Biochemist: The target is an RloB family protein from Bacteroidaceae.

Target sequence: MNSANRLALVQKAINIKEQERQRGRTYNQNWVVFDKDDFPENDFNSAILSARQNGFEVAYSNQAFEFWFLLHFNLYQGALHRSRYEKMLSTLLGFAYTKKSGVSSKMFNALFLKQEQAINHAKTIMKQFDGNNPAQQESSTTVYRLVEELNNFL

Starting minibinder: MLRIERFRDGNDVVTVYESDLGNRIVLVSDPDKPDEAVILIDLKKPKTTDEKAQLEPTKDHWEILF

Structural biologist: Every structure and binding outcome here is computed, and none is measured.

Biochemist: What does L40→S do in the binder's fourth strand?

Structural biologist: It is predicted to be harmless. Leucine rests against target Y27 and N30. Serine still reaches Y27 and hydrogen-bonds to N30, perhaps offsetting the lost bulk. The starting sequence remains the working design.

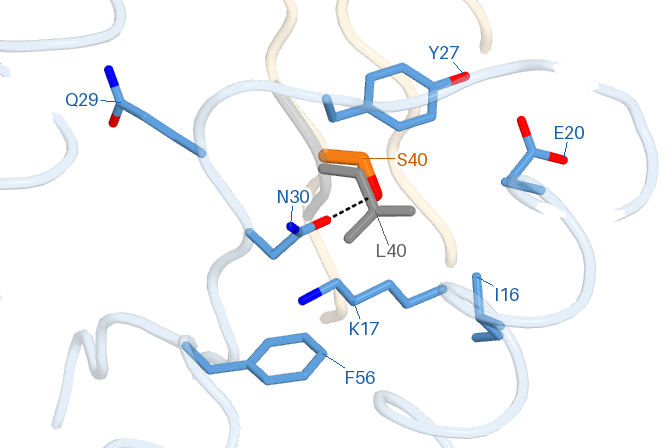
L40→S near target Y27 and N30, with the old side chain gray, the new one orange and target residues blue. Here and below, any dashes link polar atoms that lie close in one sampled model; the text goes by what most predictions agree on, which may be fewer bonds.

Biochemist: And L40→V with D42→H, in the same strand?

Structural biologist: Computed binding goes down, so both are dropped. Valine keeps leucine's partners, and histidine meets target Y27 as aspartate does. Elsewhere, binder R24 loses target R25 and binder K59 loses target V103, but neither substitution can be singled out.

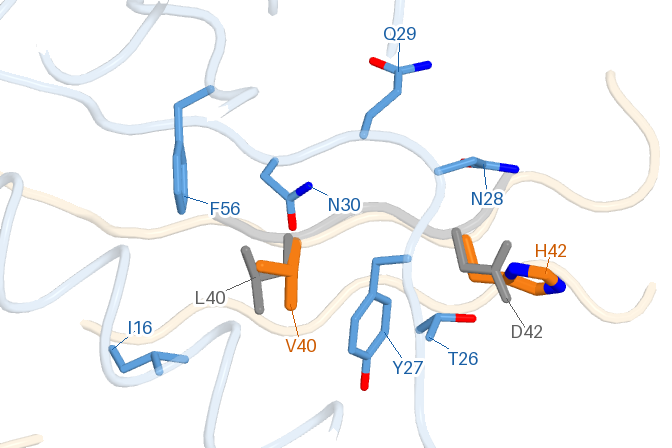
L40→V and D42→H beside target Y27, N28 and N30.

Biochemist: How about I39→V?

Structural biologist: It is predicted to be tolerated, without displacing the working design. Both residues touch target L146 and pair with target W31 through the backbone, a bond that needs no particular side chain.

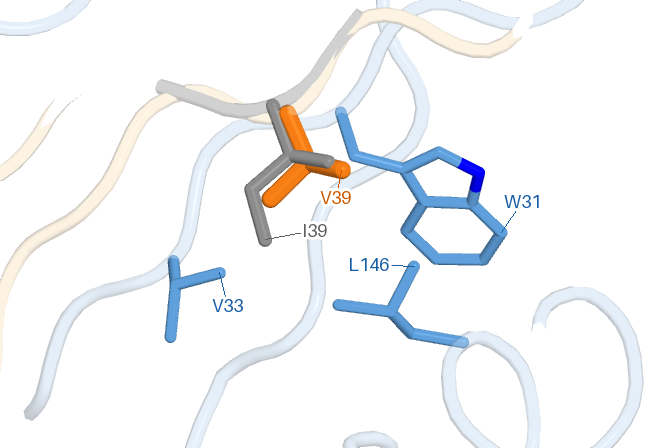
I39→V with target W31, V33 and L146.

Biochemist: Does K44→R, in a binder loop, matter?

Structural biologist: Computed binding is essentially unchanged, and lysine stays. It only grazes target N28, while arginine finds no lasting partner.

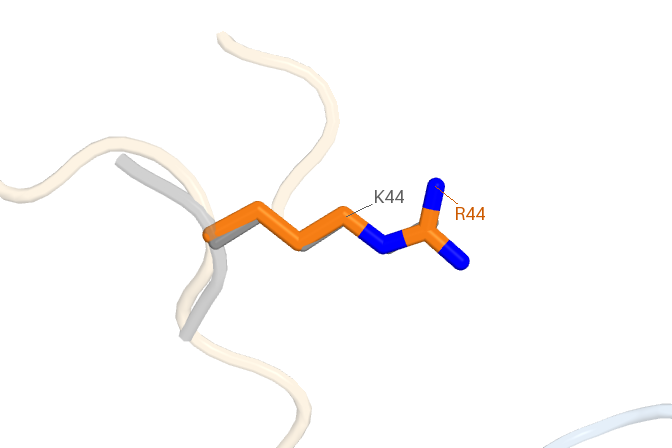
K44→R, with no target residue close enough to be drawn.

Biochemist: What about R24→L in the third strand?

Structural biologist: That is predicted to be harmless, though it isn't kept. Arginine lies against target Y27 and hydrogen-bonds to it, but also sits near positively charged target R25. Leucine gives up both the attraction and the repulsion, which may cancel.

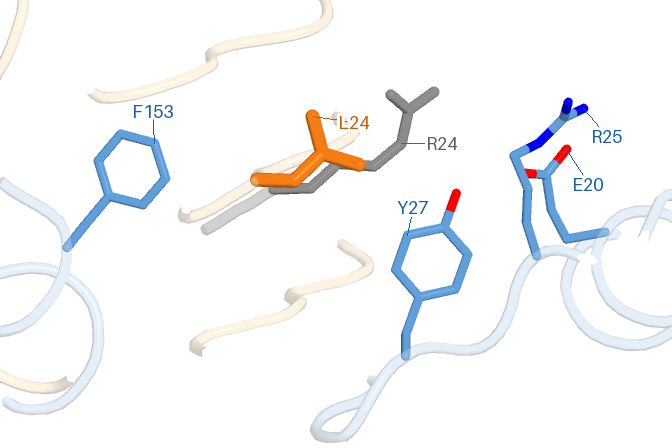
R24→L near target R25, Y27 and F153.

Biochemist: How does the loop substitution L43→V fare?

Structural biologist: There is no predicted gain or loss, so leucine remains. Valine retains the backbone hydrogen bond to target N28 and the contact with F153, but misses N152. Binder L2, Y17 and S19 leave target F153 while binder I41 reaches it, possibly compensating.

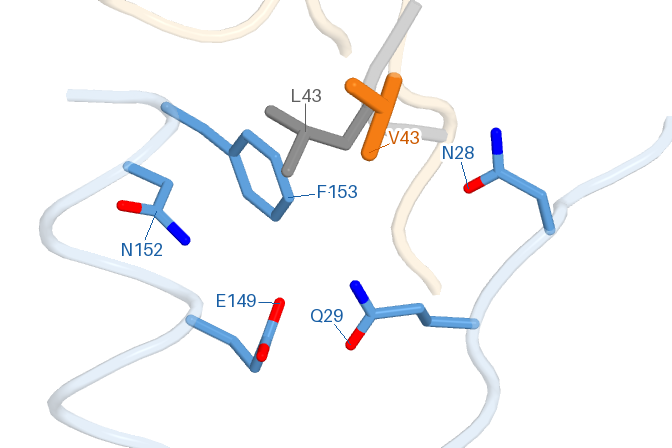
L43→V beside target N28, N152 and F153.

Biochemist: Suppose D12→E, in the second strand, comes with L40→F?

Structural biologist: The pair is predicted to be tolerated and isn't adopted. Glutamate preserves the salt bridge to target K12. Phenylalanine extends beyond target Y27 and N30 to I16, K17 and F56, while binder R24 loses its hold on target Y27. More contact need not mean better predicted binding.

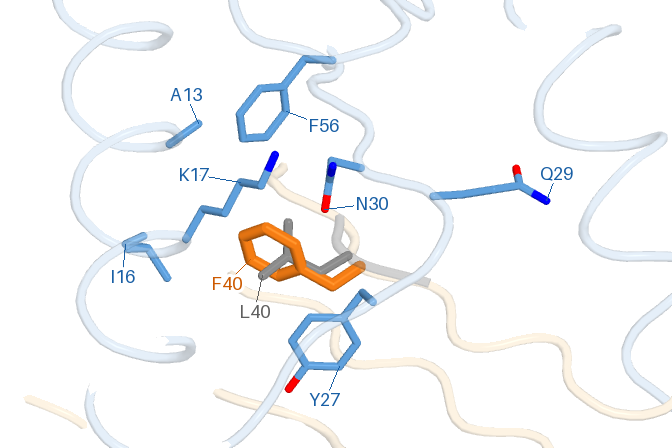
L40→F among target I16, K17, Y27, N30 and F56.

Biochemist: And N23→M with R24→W, in the third strand?

Structural biologist: This mutant is predicted to destabilize the complex and is set aside. Methionine touches target F153 as asparagine does, but tryptophan replaces none of arginine's contacts. The binder repositions, drawing its L2 and Y17 off target F153. Since leucine is tolerated at 24, losing arginine alone seems an insufficient explanation.

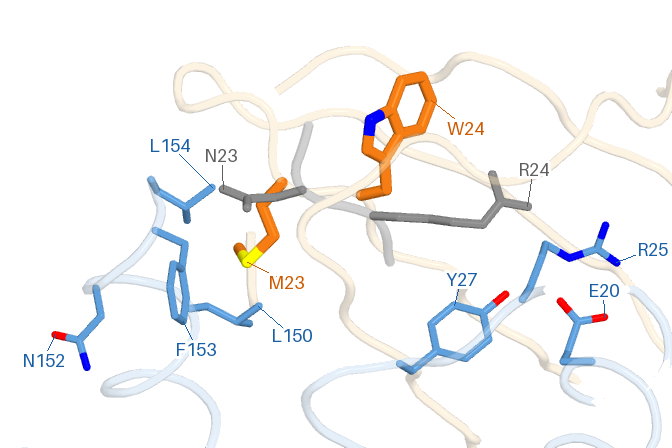
N23→M and R24→W near target R25, Y27 and F153.

Biochemist: What happens with L2→W and L65→V, in the first and sixth strands?

Structural biologist: Computed binding goes up, and this becomes the working design. Tryptophan keeps target L154 but loses F153, and valine meets target F108 instead of V147 and L150. The binder settles differently, with its I41 against target W31 and its A53 backbone hydrogen-bonded to target Q115. The new placement may be the benefit, but this mutant cannot separate the substitutions.

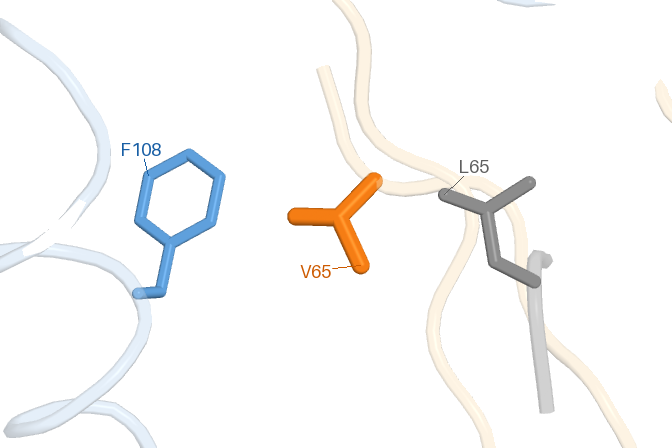
L65→V beside target F108, with the old binder laid onto the new pose.

Biochemist: What does L40→K do in that background?

Structural biologist: It brings a large predicted loss, so leucine stays. Leucine now nestles among target I16, K17, Y27 and N30. Lysine forms a salt bridge with target E20, but the binder moves, and its V28 and V38 come off target I16. A positive charge may be costly in this partly hydrophobic site beside target K17.

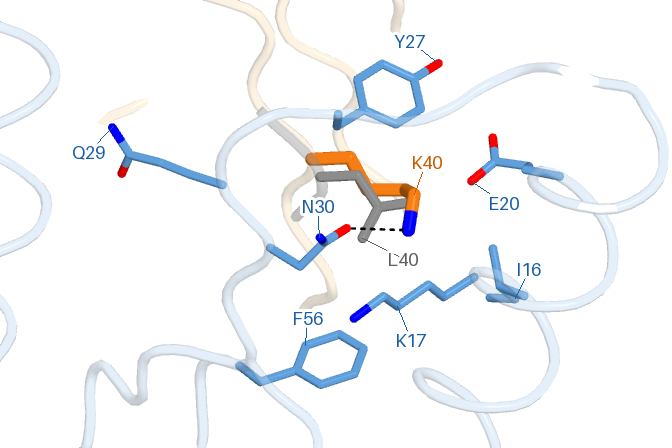
L40→K among target I16, K17, E20 and Y27.

Biochemist: And A37→L, in the same strand?

Structural biologist: It is predicted to be harmless and isn't carried forward. Either residue touches target V33 and pairs with its backbone, so the larger side chain seems to add little.

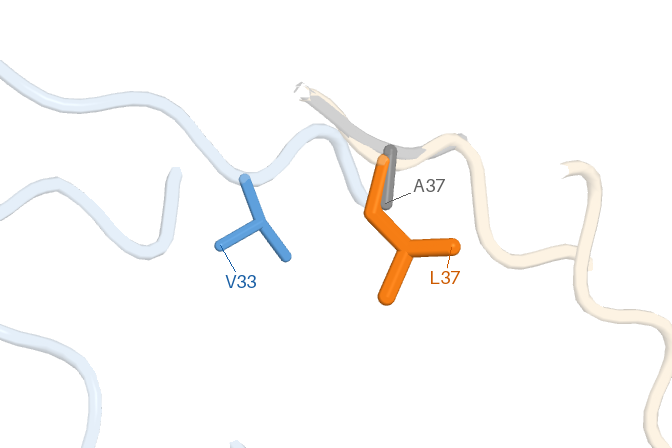
A37→L next to target V33.

Biochemist: What about L40→A?

Structural biologist: Computed binding holds about level, leaving the working design unchanged. Of leucine's partners, alanine keeps only target Y27. That suggests lysine's trouble comes from what it introduces, since leucine's bulk is dispensable.

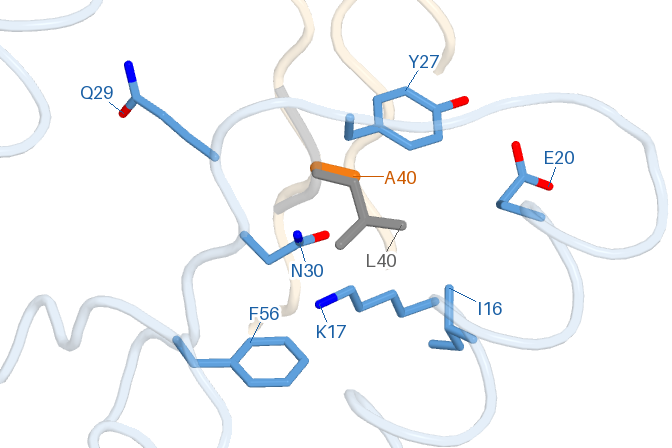
L40→A near target I16, K17, Y27 and N30.

Biochemist: How does P46→L do, in the loop after that strand?

Structural biologist: The substitution is predicted to be tolerated, and proline is retained. Proline merely brushes target N152 and F153. Leucine makes firmer contact with F153, to no evident benefit.

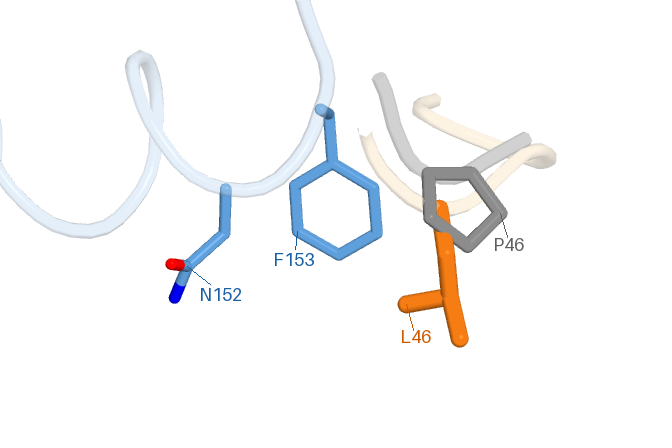
P46→L beside target N152 and F153.

Biochemist: And K59→M, in another loop?

Structural biologist: It is predicted to be damaging and is discarded. Lysine touches target S101, whereas methionine has no stable partner. The binder also shifts, and its A53 loses target L150 and hydrogen bonds to Q115 and N151. Lysine may help hold this region in place, though its own contact hardly explains how.

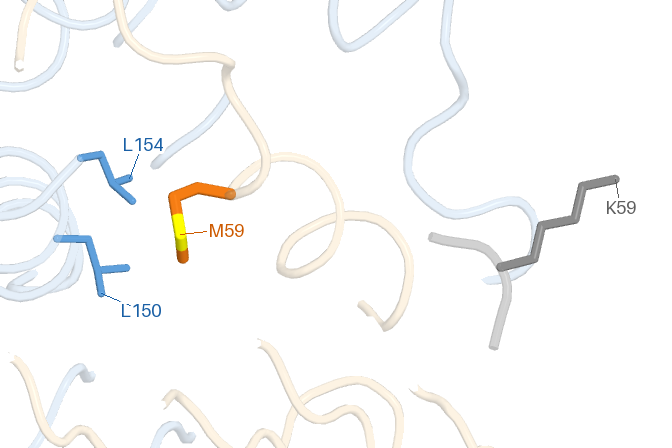
K59→M with target L150 and L154, the old binder laid onto the new pose.

Biochemist: What comes of E56→F in the fifth strand?

Structural biologist: It is predicted to stabilize the complex and joins the working design. Glutamate touches only target V103, while phenylalanine fits against target F69, S104, M107 and F108. Binder Q54 also gains target F69 and F108. An aromatic ring plausibly suits this largely hydrophobic patch better than a carboxylate, which is costly to remove from water.

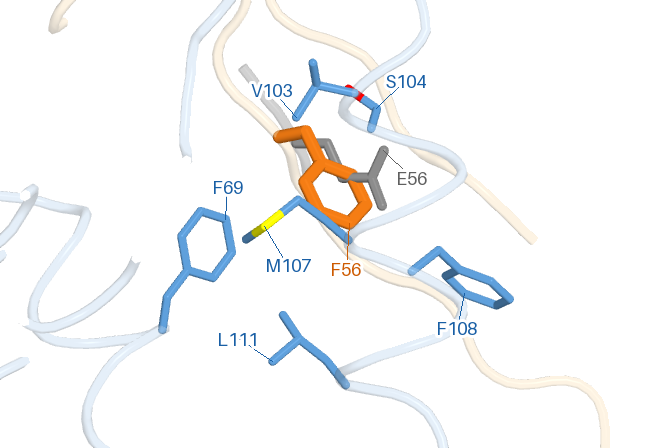
E56→F among target F69, V103, S104, M107 and F108.

Biochemist: How about I39→V together with the loop substitution E51→A?

Structural biologist: Computed binding barely moves, and neither is kept. Valine loses target V33 but maintains the backbone pairing with W31. Alanine rests on target L154, which glutamate only skims.

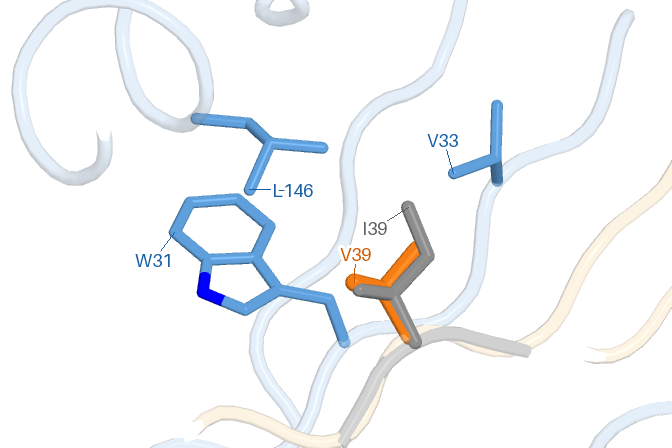
I39→V with target W31, V33 and L146.

Biochemist: What if position 2 reverts, with W2→L?

Structural biologist: That is predicted to be advantageous and enters the working design. Leucine trades tryptophan's contact with target L154 for F153, and binder Y17, S19 and N23 return to that ring. The smaller side chain may let them gather there. This hints that L65→V drives the earlier paired gain, although the background now differs.

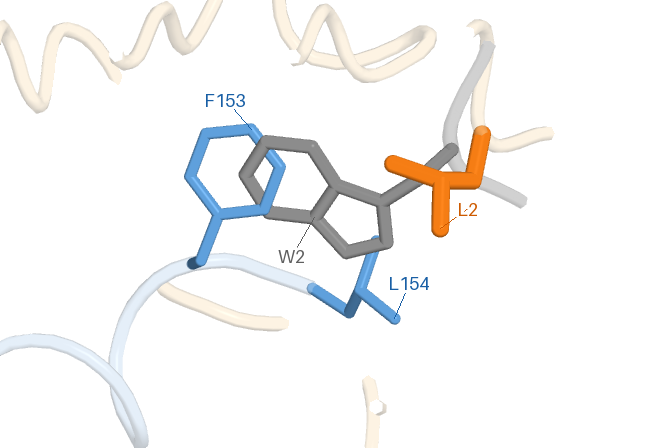
W2→L beside target F153 and L154.

Biochemist: And L55→I in the fifth strand, with T58→D just beyond it?

Structural biologist: Together they are predicted to be harmless, and neither is adopted. Isoleucine adds target L146 and L150 to leucine's contact with F65. Aspartate, like threonine, stays at the fringe near target K99, forming no salt bridge.

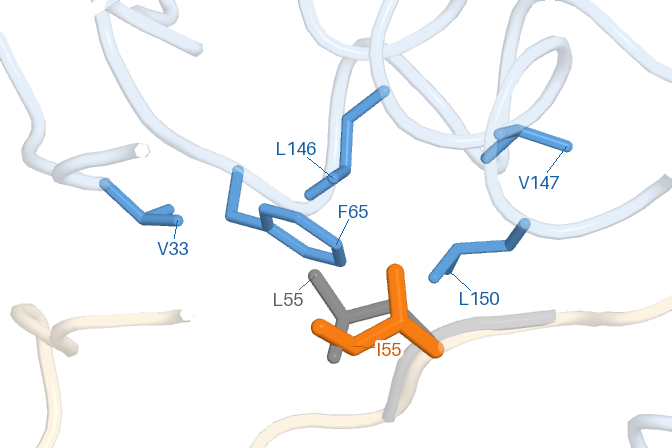
L55→I near target F65, L146 and L150.

Biochemist: Which design comes out best overall?

Structural biologist: The one carrying E56→F and L65→V, with leucine restored at position 2. Its predicted binding is far better than the starting design's, and its interface is modelled with confidence.

Final sequence: MLRIERFRDGNDVVTVYESDLGNRIVLVSDPDKPDEAVILIDLKKPKTTDEKAQLFPTKDHWEIVF

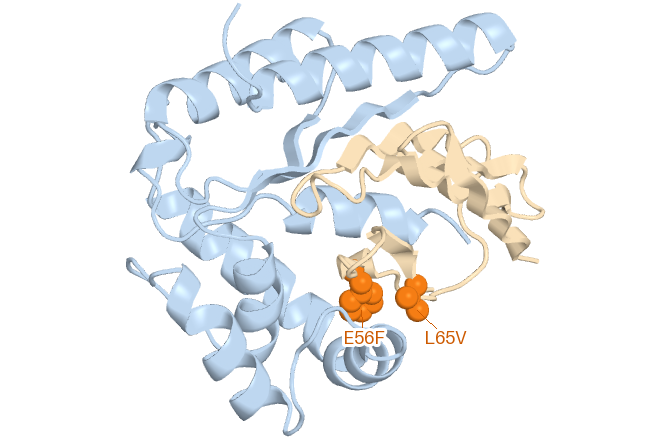
The final complex, with the target pale blue, the binder pale orange and side chains that differ from the start as orange spheres.

Biochemist: So what does this target want from a binder?

Structural biologist: The predictions favor a paired strand with hydrophobic contacts around it. Binder A37, I39 and I41 bond through their backbones to the target strand running from N28 to V33, and modest hydrophobic swaps at 37 and 39 are tolerated. Binder D12 and E36 supply acidic partners for target K12 and R6, while binder Q54 hydrogen-bonds to target W68 and H72.

The clearest side-chain preferences are phenylalanine at binder 56, against target F69, M107 and F108, and leucine over tryptophan at 2, where it joins binder Y17, S19 and N23 around target F153. Valine at binder 65, facing target F108, also appears favored, though it is never tested alone.

Binder position 40 accepts small or large uncharged residues, but the predictions strongly disfavor lysine there. They also argue against methionine at 59 and against two pairs, L40→V with D42→H and N23→M with R24→W. Each single substitution with a predicted loss moves the binder and breaks contacts elsewhere, so a new contact is best judged by what happens across the whole interface.